The target is the ribosomal processing cysteine protease Prp from Furfurilactobacillus: MIKVDISRNAKRQPVRFVMTGHAGAGDYGEDIVCAAASVLAITTVNALDEIAGVHPTISSDDDNGGFLEVVINDRNQAAETILATFILGMTQVAQKYTQFVTISDGHIN

The starting binder is an antibody Fv: VH: QVQLQQSGPELVRPGVSVKISCKGSGYIFELHSIHWVKQSHAESLEWIGVIYGFSGEGNYNQKFKDKATMTVDISSSTAYLELARLTSEDSAIYYCARKDTDYNVLGYWGQGTLVTVSS VL: DIVMTQTPKFLLVSAGDKVTITCKASQSVRNQVTWYQQKPGQSPKLLIYYATNRAAGVPDRFTGSGYGTDFTFTISTVQAEDLAVYFCQQDYQRPLTFGGGTKVEIK

Modelled complex:
Amino acid sequence: MIKVDISRNAKRQPVRFVMTGHAGAGDYGEDIVCAAASVLAITTVNALDEIAGVHPTISSDDDNGGFLEVVINDRNQAAETILATFILGMTQVAQKYTQFVTISDGHIN
Amino acid sequence: QVQLQQSGPELVRPGVSVKISCKGSGYIFELHSIHWVKQSHAESLEWIGVIYGFSGEGNYNQKFKDKATMTVDISSSTAYLELARLTSEDSAIYYCARKDTDYNVLGYWGQGTLVTVSS
Amino acid sequence: DIVMTQTPKFLLVSAGDKVTITCKASQSVRNQVTWYQQKPGQSPKLLIYYATNRAAGVPDRFTGSGYGTDFTFTISTVQAEDLAVYFCQQDYQRPLTFGGGTKVEIK
């Protein structure tokens, strides 16, 4: 199970996302879902830097069950668009593959 | 296969400017930034800055802001580093580097361009 | 600027020895530390990203650990081909900064 957790600030802007887990250990079919989620996350991280010119804080640990944390410190309109696209894409993956991906959005403390 | 090919060694006199090049191949050049790194000694690496292919904008280490100018030419897939008013302290190997997008850290490096400022 | 203080500056070891290199950041960089190897006459080569993850093709003898300010890079069983200068680097905050390097020689 891949778990995606989106955190938003008081203005409802995404400020952090965390991805944990694997789609499955079984190697077939489920690997397509894991690849889709991973490409969305990795592309988003790269686009925030390369396209939007912002420098997010990234924590990653691939050896202990898969972990990626991305904190958005700097913001501009391009970064907002990239993050909205990420959330849209990840929501679509989670809706289609509910057995393998869950998404939690809007964690306000 | 991502490759970064830098221009050859430069032997220059003090006070002159030099412009070194970094040609990228094996990828879509305008979607990736080029970082520049100075190596004065075997054990001294300094980040000069980054130039973004998509926007053409640069972000400079303040230490190099009056020394270095970074540019890109998308049509030739080439990044440039120009060093102004050279002194002996500018003698170094200059690397261009690109992030490995799998890891989001600098993973592809040019071969380096030796700049020697004769005094 | 975040200062990366790398120690030791030089190691002379025998093949099979354990090599331990440390980097201390002047403020927290979380896990945003990268380790590079630079063999004589070559460009830096990525070994470890985000403090602990090996890049593809990097042998198991190379490991990294740490979080915050204190980071360690280890070669468990050094081989003759590991003769190089090793650098830590942070990218938590710009400008990017490197450690002063550790020259590892094999006798």

The site comprises a helical stretch (Val45, Asn46, Asp49, Glu50, Ile51), a loop (Gly53 to His55) and a strand (Thr57 to Ser60). Binder residues carry H: or L: for the heavy or light chain, each numbered sequentially; target residues have no prefix. At the start, H:Lys99 and L:Arg94 form salt bridges with Asp49, H:Ser33 hydrogen-bonds to Glu50, and the light chain covers the strand. Nothing here is measured: structures and effects on binding are all computed predictions.

Trial 1 makes the swaps H:S33Y and H:Y52W, and the variant is predicted to bind far more loosely. Originally, H:Ser33 hydrogen-bonds to Glu50, while H:Tyr52 bonds to Asp49 and lies against Asp49, Glu50 and Gly53. Larger rings may crowd this patch, but the variant cannot be placed reliably, so its contacts are unknown. The start remains the running best.

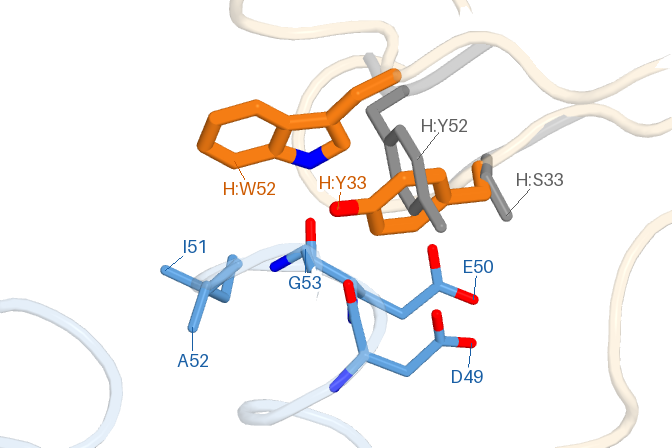
H:S33Y and H:Y52W are overlaid on the earlier pose beside Asp49 to Gly53, with old side chains gray, new ones orange and target residues blue. Throughout, dashed lines are the polar contacts of just the one model drawn; some don't hold up in repeat predictions, and the text doesn't count them.

In trial 2, it seems that H:T101L favors predicted binding. Threonine rests on Asn46 and makes a backbone hydrogen bond to it. Leucine gives up that bond but reaches both Asn46 and Glu50, suggesting that broader nonpolar coverage of the helix repays the loss. The swap is carried forward.

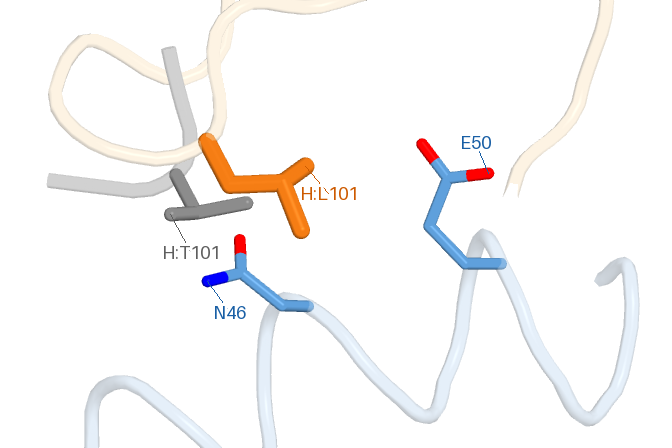
H:T101L is shown with Asn46 and Glu50.

The H:Y52L and L:R94N variant of trial 3 shows greatly reduced predicted binding. H:Leu52 keeps only the tyrosine's contact with Gly53. L:Asn94, short and neutral, loses the salt bridge to Asp49 and merely grazes His55, against which the arginine packs. Both swaps withdraw a partner from Asp49, so either could be responsible, and neither is kept.

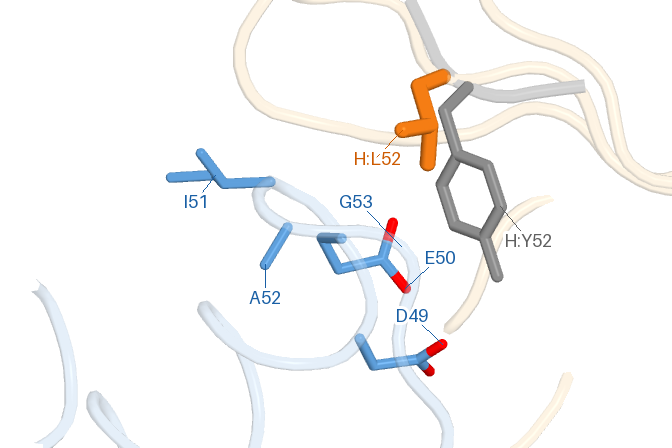
H:Y52L is shown with target residues Asp49 to Gly53.

With H:K99A and L:R94K, in trial 4, the binder is expected to hold the target far more loosely. Both original residues form salt bridges with Asp49. Alanine removes a charge and lysine shortens the reach of the other, which plausibly undermines that pairing, although no dependable structure emerges to confirm it. The running best stands.

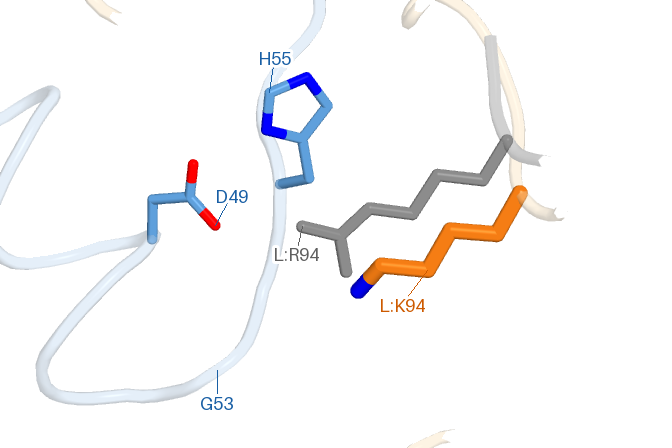
L:R94K is shown with Asp49, Gly53 and His55.

Placed in the running best in trial 5, H:Y52F and H:N104R appear favorable to modelled binding. Phenylalanine loses the contact with Asp49, hydrogen bond included, but stays against Glu50 and Gly53. H:Arg104 settles onto Val45 and Ile58, which asparagine only brushes, and H:Leu31 gains contact with Ile51. The added packing may outweigh the lost bond, though the swaps cannot be credited separately. Both are kept.

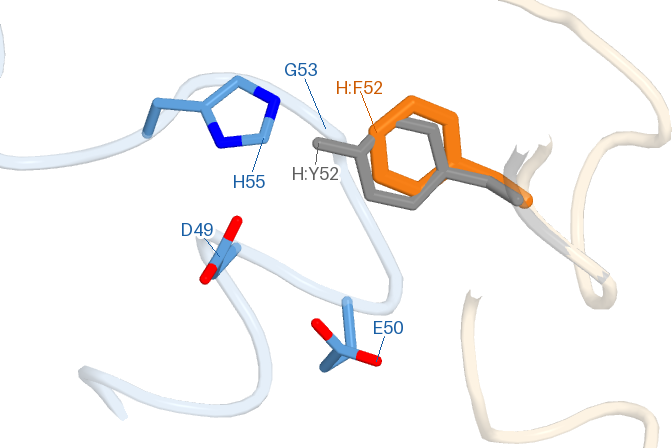
H:Y52F is shown with Asp49, Glu50, Gly53 and His55.

The L:R30L and L:L96F variant of trial 6 shows improved predicted binding. L:Leu30 surrenders a hydrogen bond to Ser59 and a salt bridge with Glu69, and only skims the strand. L:Phe96 meets His55, where leucine has no lasting contact. An aromatic ring against histidine may be worth more than polar links that compete with water. Both swaps join the running best.

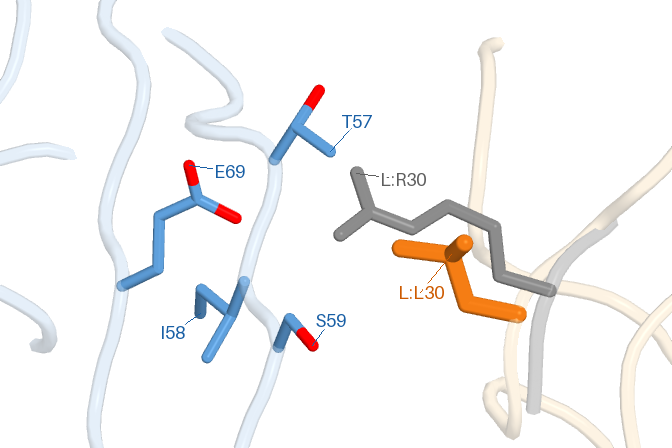
L:R30L is shown with Thr57, Ile58, Ser59 and Glu69.

As for H:F54Y and L:Y92F, in trial 7, the variant is predicted to bind much like the running best. One ring gains a hydroxyl and the other loses one, yet H:Tyr54 still lies on Ile51 and L:Phe92 on Thr57. These contacts seem to depend on the rings themselves. Neither swap is adopted.

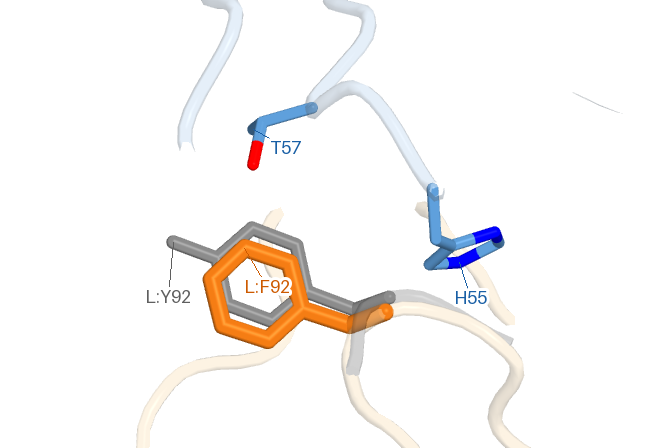
L:Y92F is shown with His55 and Thr57.

Taken alone in trial 8, H:F54Y seems inconsequential for predicted binding. Either ring packs against Ile51, and the hydroxyl finds no hydrogen-bond partner on the target. This also suggests that the previous pair hides no large opposing effects. H:Phe54 stays.

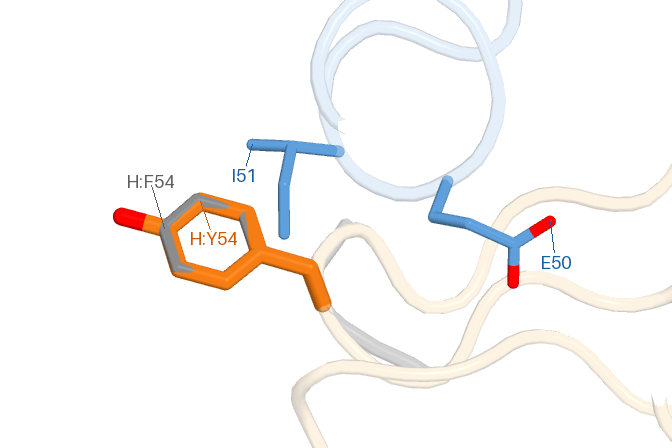
H:F54Y is shown with Glu50 and Ile51.

The H:D100N and L:Q93S variant of trial 9 shows essentially unchanged computed binding. Neither H:Asp100 nor its replacement engages the target steadily, and L:Ser93, like the glutamine, only grazes His55. Both positions appear peripheral despite their neighbors' salt bridges, and the swaps are set aside.

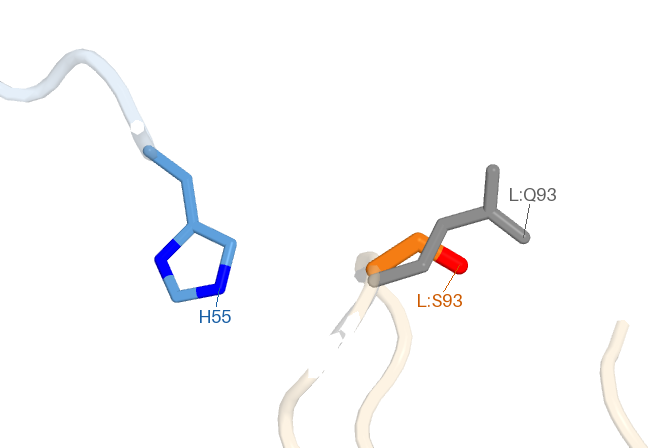
L:Q93S is shown with His55.

With H:F52Y and H:R104P, in trial 10, the binder is predicted to hold the target more loosely. Tyrosine recovers its hydrogen bond to Asp49, but proline abandons Val45 and scarcely reaches Asn46, while L:Arg94 loses a hydrogen bond to the Gly53 backbone. Proline may also distort the loop. The restored bond is evidently not enough, and both swaps are dropped.

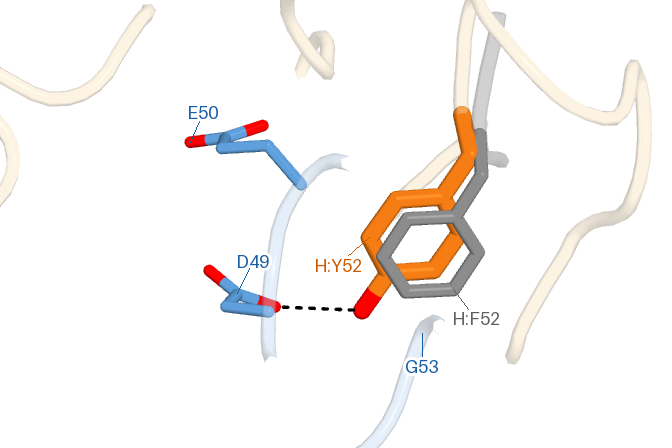
H:F52Y is shown with Asp49, Glu50 and Gly53.

In trial 11, it seems that H:F54Y and L:T52S make little difference to predicted binding. The ring again rests on Ile51, and neither L:Thr52 nor the serine holds a steady contact. H:Arg104 picks up packing against Ile58 without evident benefit, and the running best is unchanged.

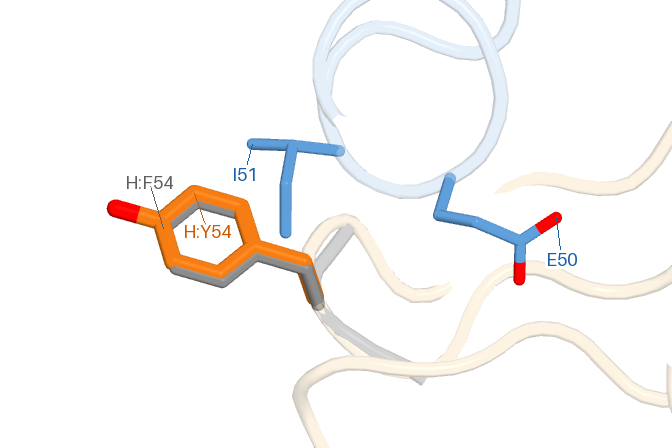
H:F54Y is shown beside Glu50 and Ile51.

The H:L101T and H:R104N variant of trial 12 shows reduced predicted binding. Threonine regains its backbone bond to Asn46 but leaves Glu50. Asparagine keeps the arginine's contact with Val45 and adds hydrogen bonds to Asn46 and Asp49, while H:Lys99 and L:Gln32 gain packing. These contacts do not readily explain the decline, although it agrees with the preference for leucine in trial 2. Neither reversion is kept.

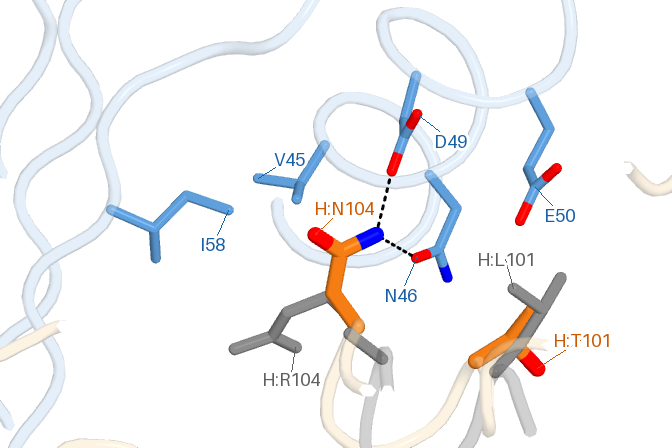
H:L101T and H:R104N are shown with Val45, Asn46, Asp49, Glu50 and Ile58.

As for L:Y92N and L:F96W, in trial 13, the expected result is looser binding. Asparagine loses the tyrosine's hold on Thr57, and tryptophan, though larger than phenylalanine, only brushes His55. Hydrogen bonds from L:Gln32 and L:Arg94 to the backbones of Ile58 and Gly53 also disappear, suggesting that the light chain sits less snugly. The pair is discarded.

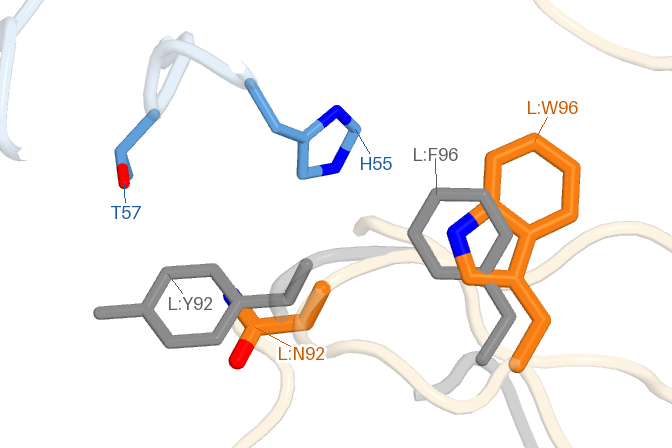
L:Y92N and L:F96W are shown with His55 and Thr57.

Placed in the running best in trial 14, H:H32N and H:R104Y appear unfavorable to modelled binding. H:Asn32, like the histidine, hardly meets Glu50. H:Tyr104 spreads beyond Val45 to Ile42, Asn46 and Ile58, and the light chain gains packing along the strand. The contacts therefore leave the result unexplained; losing a positive charge near an acidic helix is one possibility. Neither swap is retained.

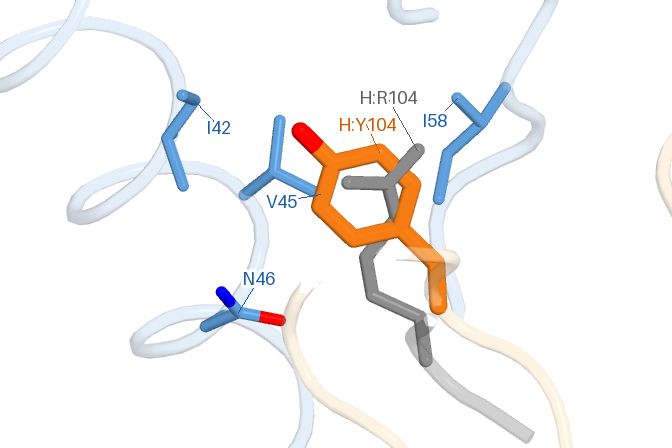
H:R104Y is shown with Ile42, Val45, Asn46 and Ile58.

The H:L101R and L:R94K variant of trial 15 shows weaker predicted binding. H:Arg101 trades leucine's packing on Asn46 and Glu50 for a glancing touch on Asn46. L:Lys94 loses the Asp49 salt bridge, the Gly53 backbone bond and close contact with His55, and L:Gln32 loses its bond to Ile58. Charge alone apparently cannot reproduce the contacts of arginine's long, flat-ended side chain. The running best stands.

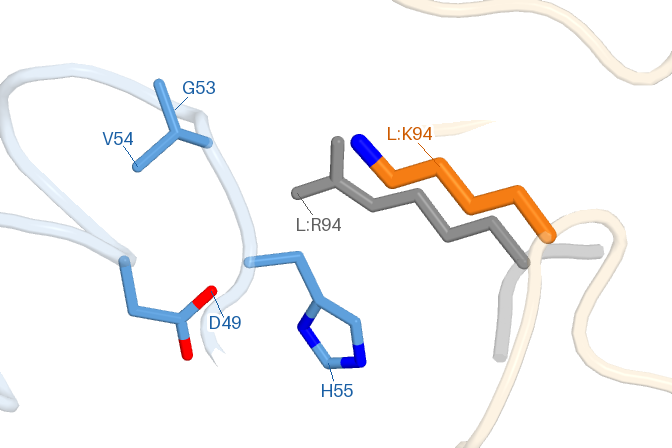
L:R94K is shown with Asp49, Gly53, Val54 and His55.

With H:S33N alone, in trial 16, the binder is predicted to hold the target far more loosely. Asparagine keeps the backbone hydrogen bond to Glu50, packs against that residue and bonds to the Asp49 backbone. However, the serine's side-chain bond to Glu50 is gone, as is the packing of H:Phe52 on Glu50. This spot probably suits a small hydroxyl and has little room for more. H:Ser33 stays.

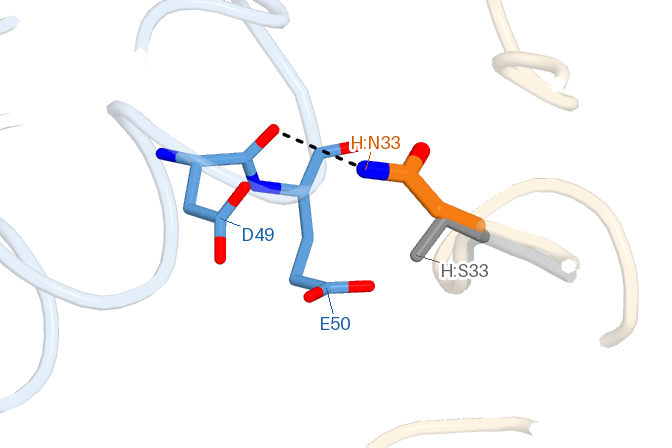
H:S33N is shown with Asp49 and Glu50.

The overall best is the design from trial 6, carrying H:Y52F, H:T101L, H:N104R, L:R30L and L:L96F. It is predicted to bind far better than the start, with moderate confidence in the modelled interface.

Its sequence is: VH: QVQLQQSGPELVRPGVSVKISCKGSGYIFELHSIHWVKQSHAESLEWIGVIFGFSGEGNYNQKFKDKATMTVDISSSTAYLELARLTSEDSAIYYCARKDLDYRVLGYWGQGTLVTVSS VL: DIVMTQTPKFLLVSAGDKVTITCKASQSVLNQVTWYQQKPGQSPKLLIYYATNRAAGVPDRFTGSGYGTDFTFTISTVQAEDLAVYFCQQDYQRPFTFGGGTKVEIK

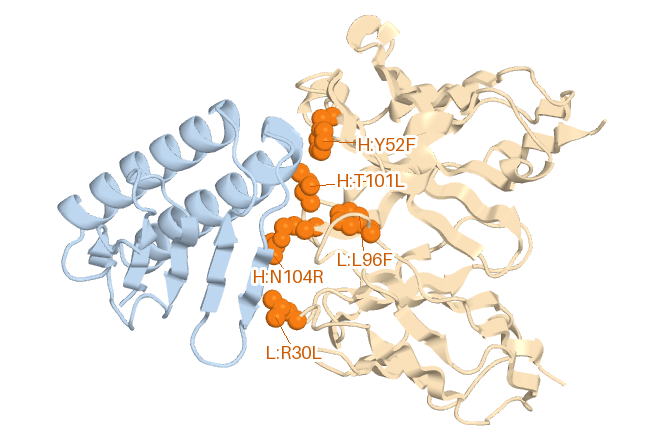
The final complex is shown with the target pale blue, the binder pale orange and the side chains that differ from the start as orange spheres.

Against this target, the predictions favor precise polar contacts to the acidic helix, surrounded by packing. H:Lys99 and L:Arg94 pair with Asp49, the arginine also engaging Gly53 and His55, while the small H:Ser33 bonds to Glu50. Around them, H:Leu101 covers Asn46 and Glu50, and the long H:Arg104 reaches Val45. Aromatic rings suit the remaining patches: H:Phe52 on Glu50 and Gly53, L:Phe96 on His55, and either phenylalanine or tyrosine at H:54 and L:92, on Ile51 and Thr57. L:Gln32 adds a hydrogen bond to the Ile58 backbone, and the L:Asp91 backbone bonds to H55's side of the loop through His55 itself.

The preferences for H:Ser33 and H:Leu101 rest on single swaps, whereas most others are inferred from pairs. The predictions disfavor designs that enlarge H:Ser33, disturb the salt bridges to Asp49, replace H:Arg104, or remove the rings at H:52 and L:92, and extra contacts alone are no assurance of better predicted binding.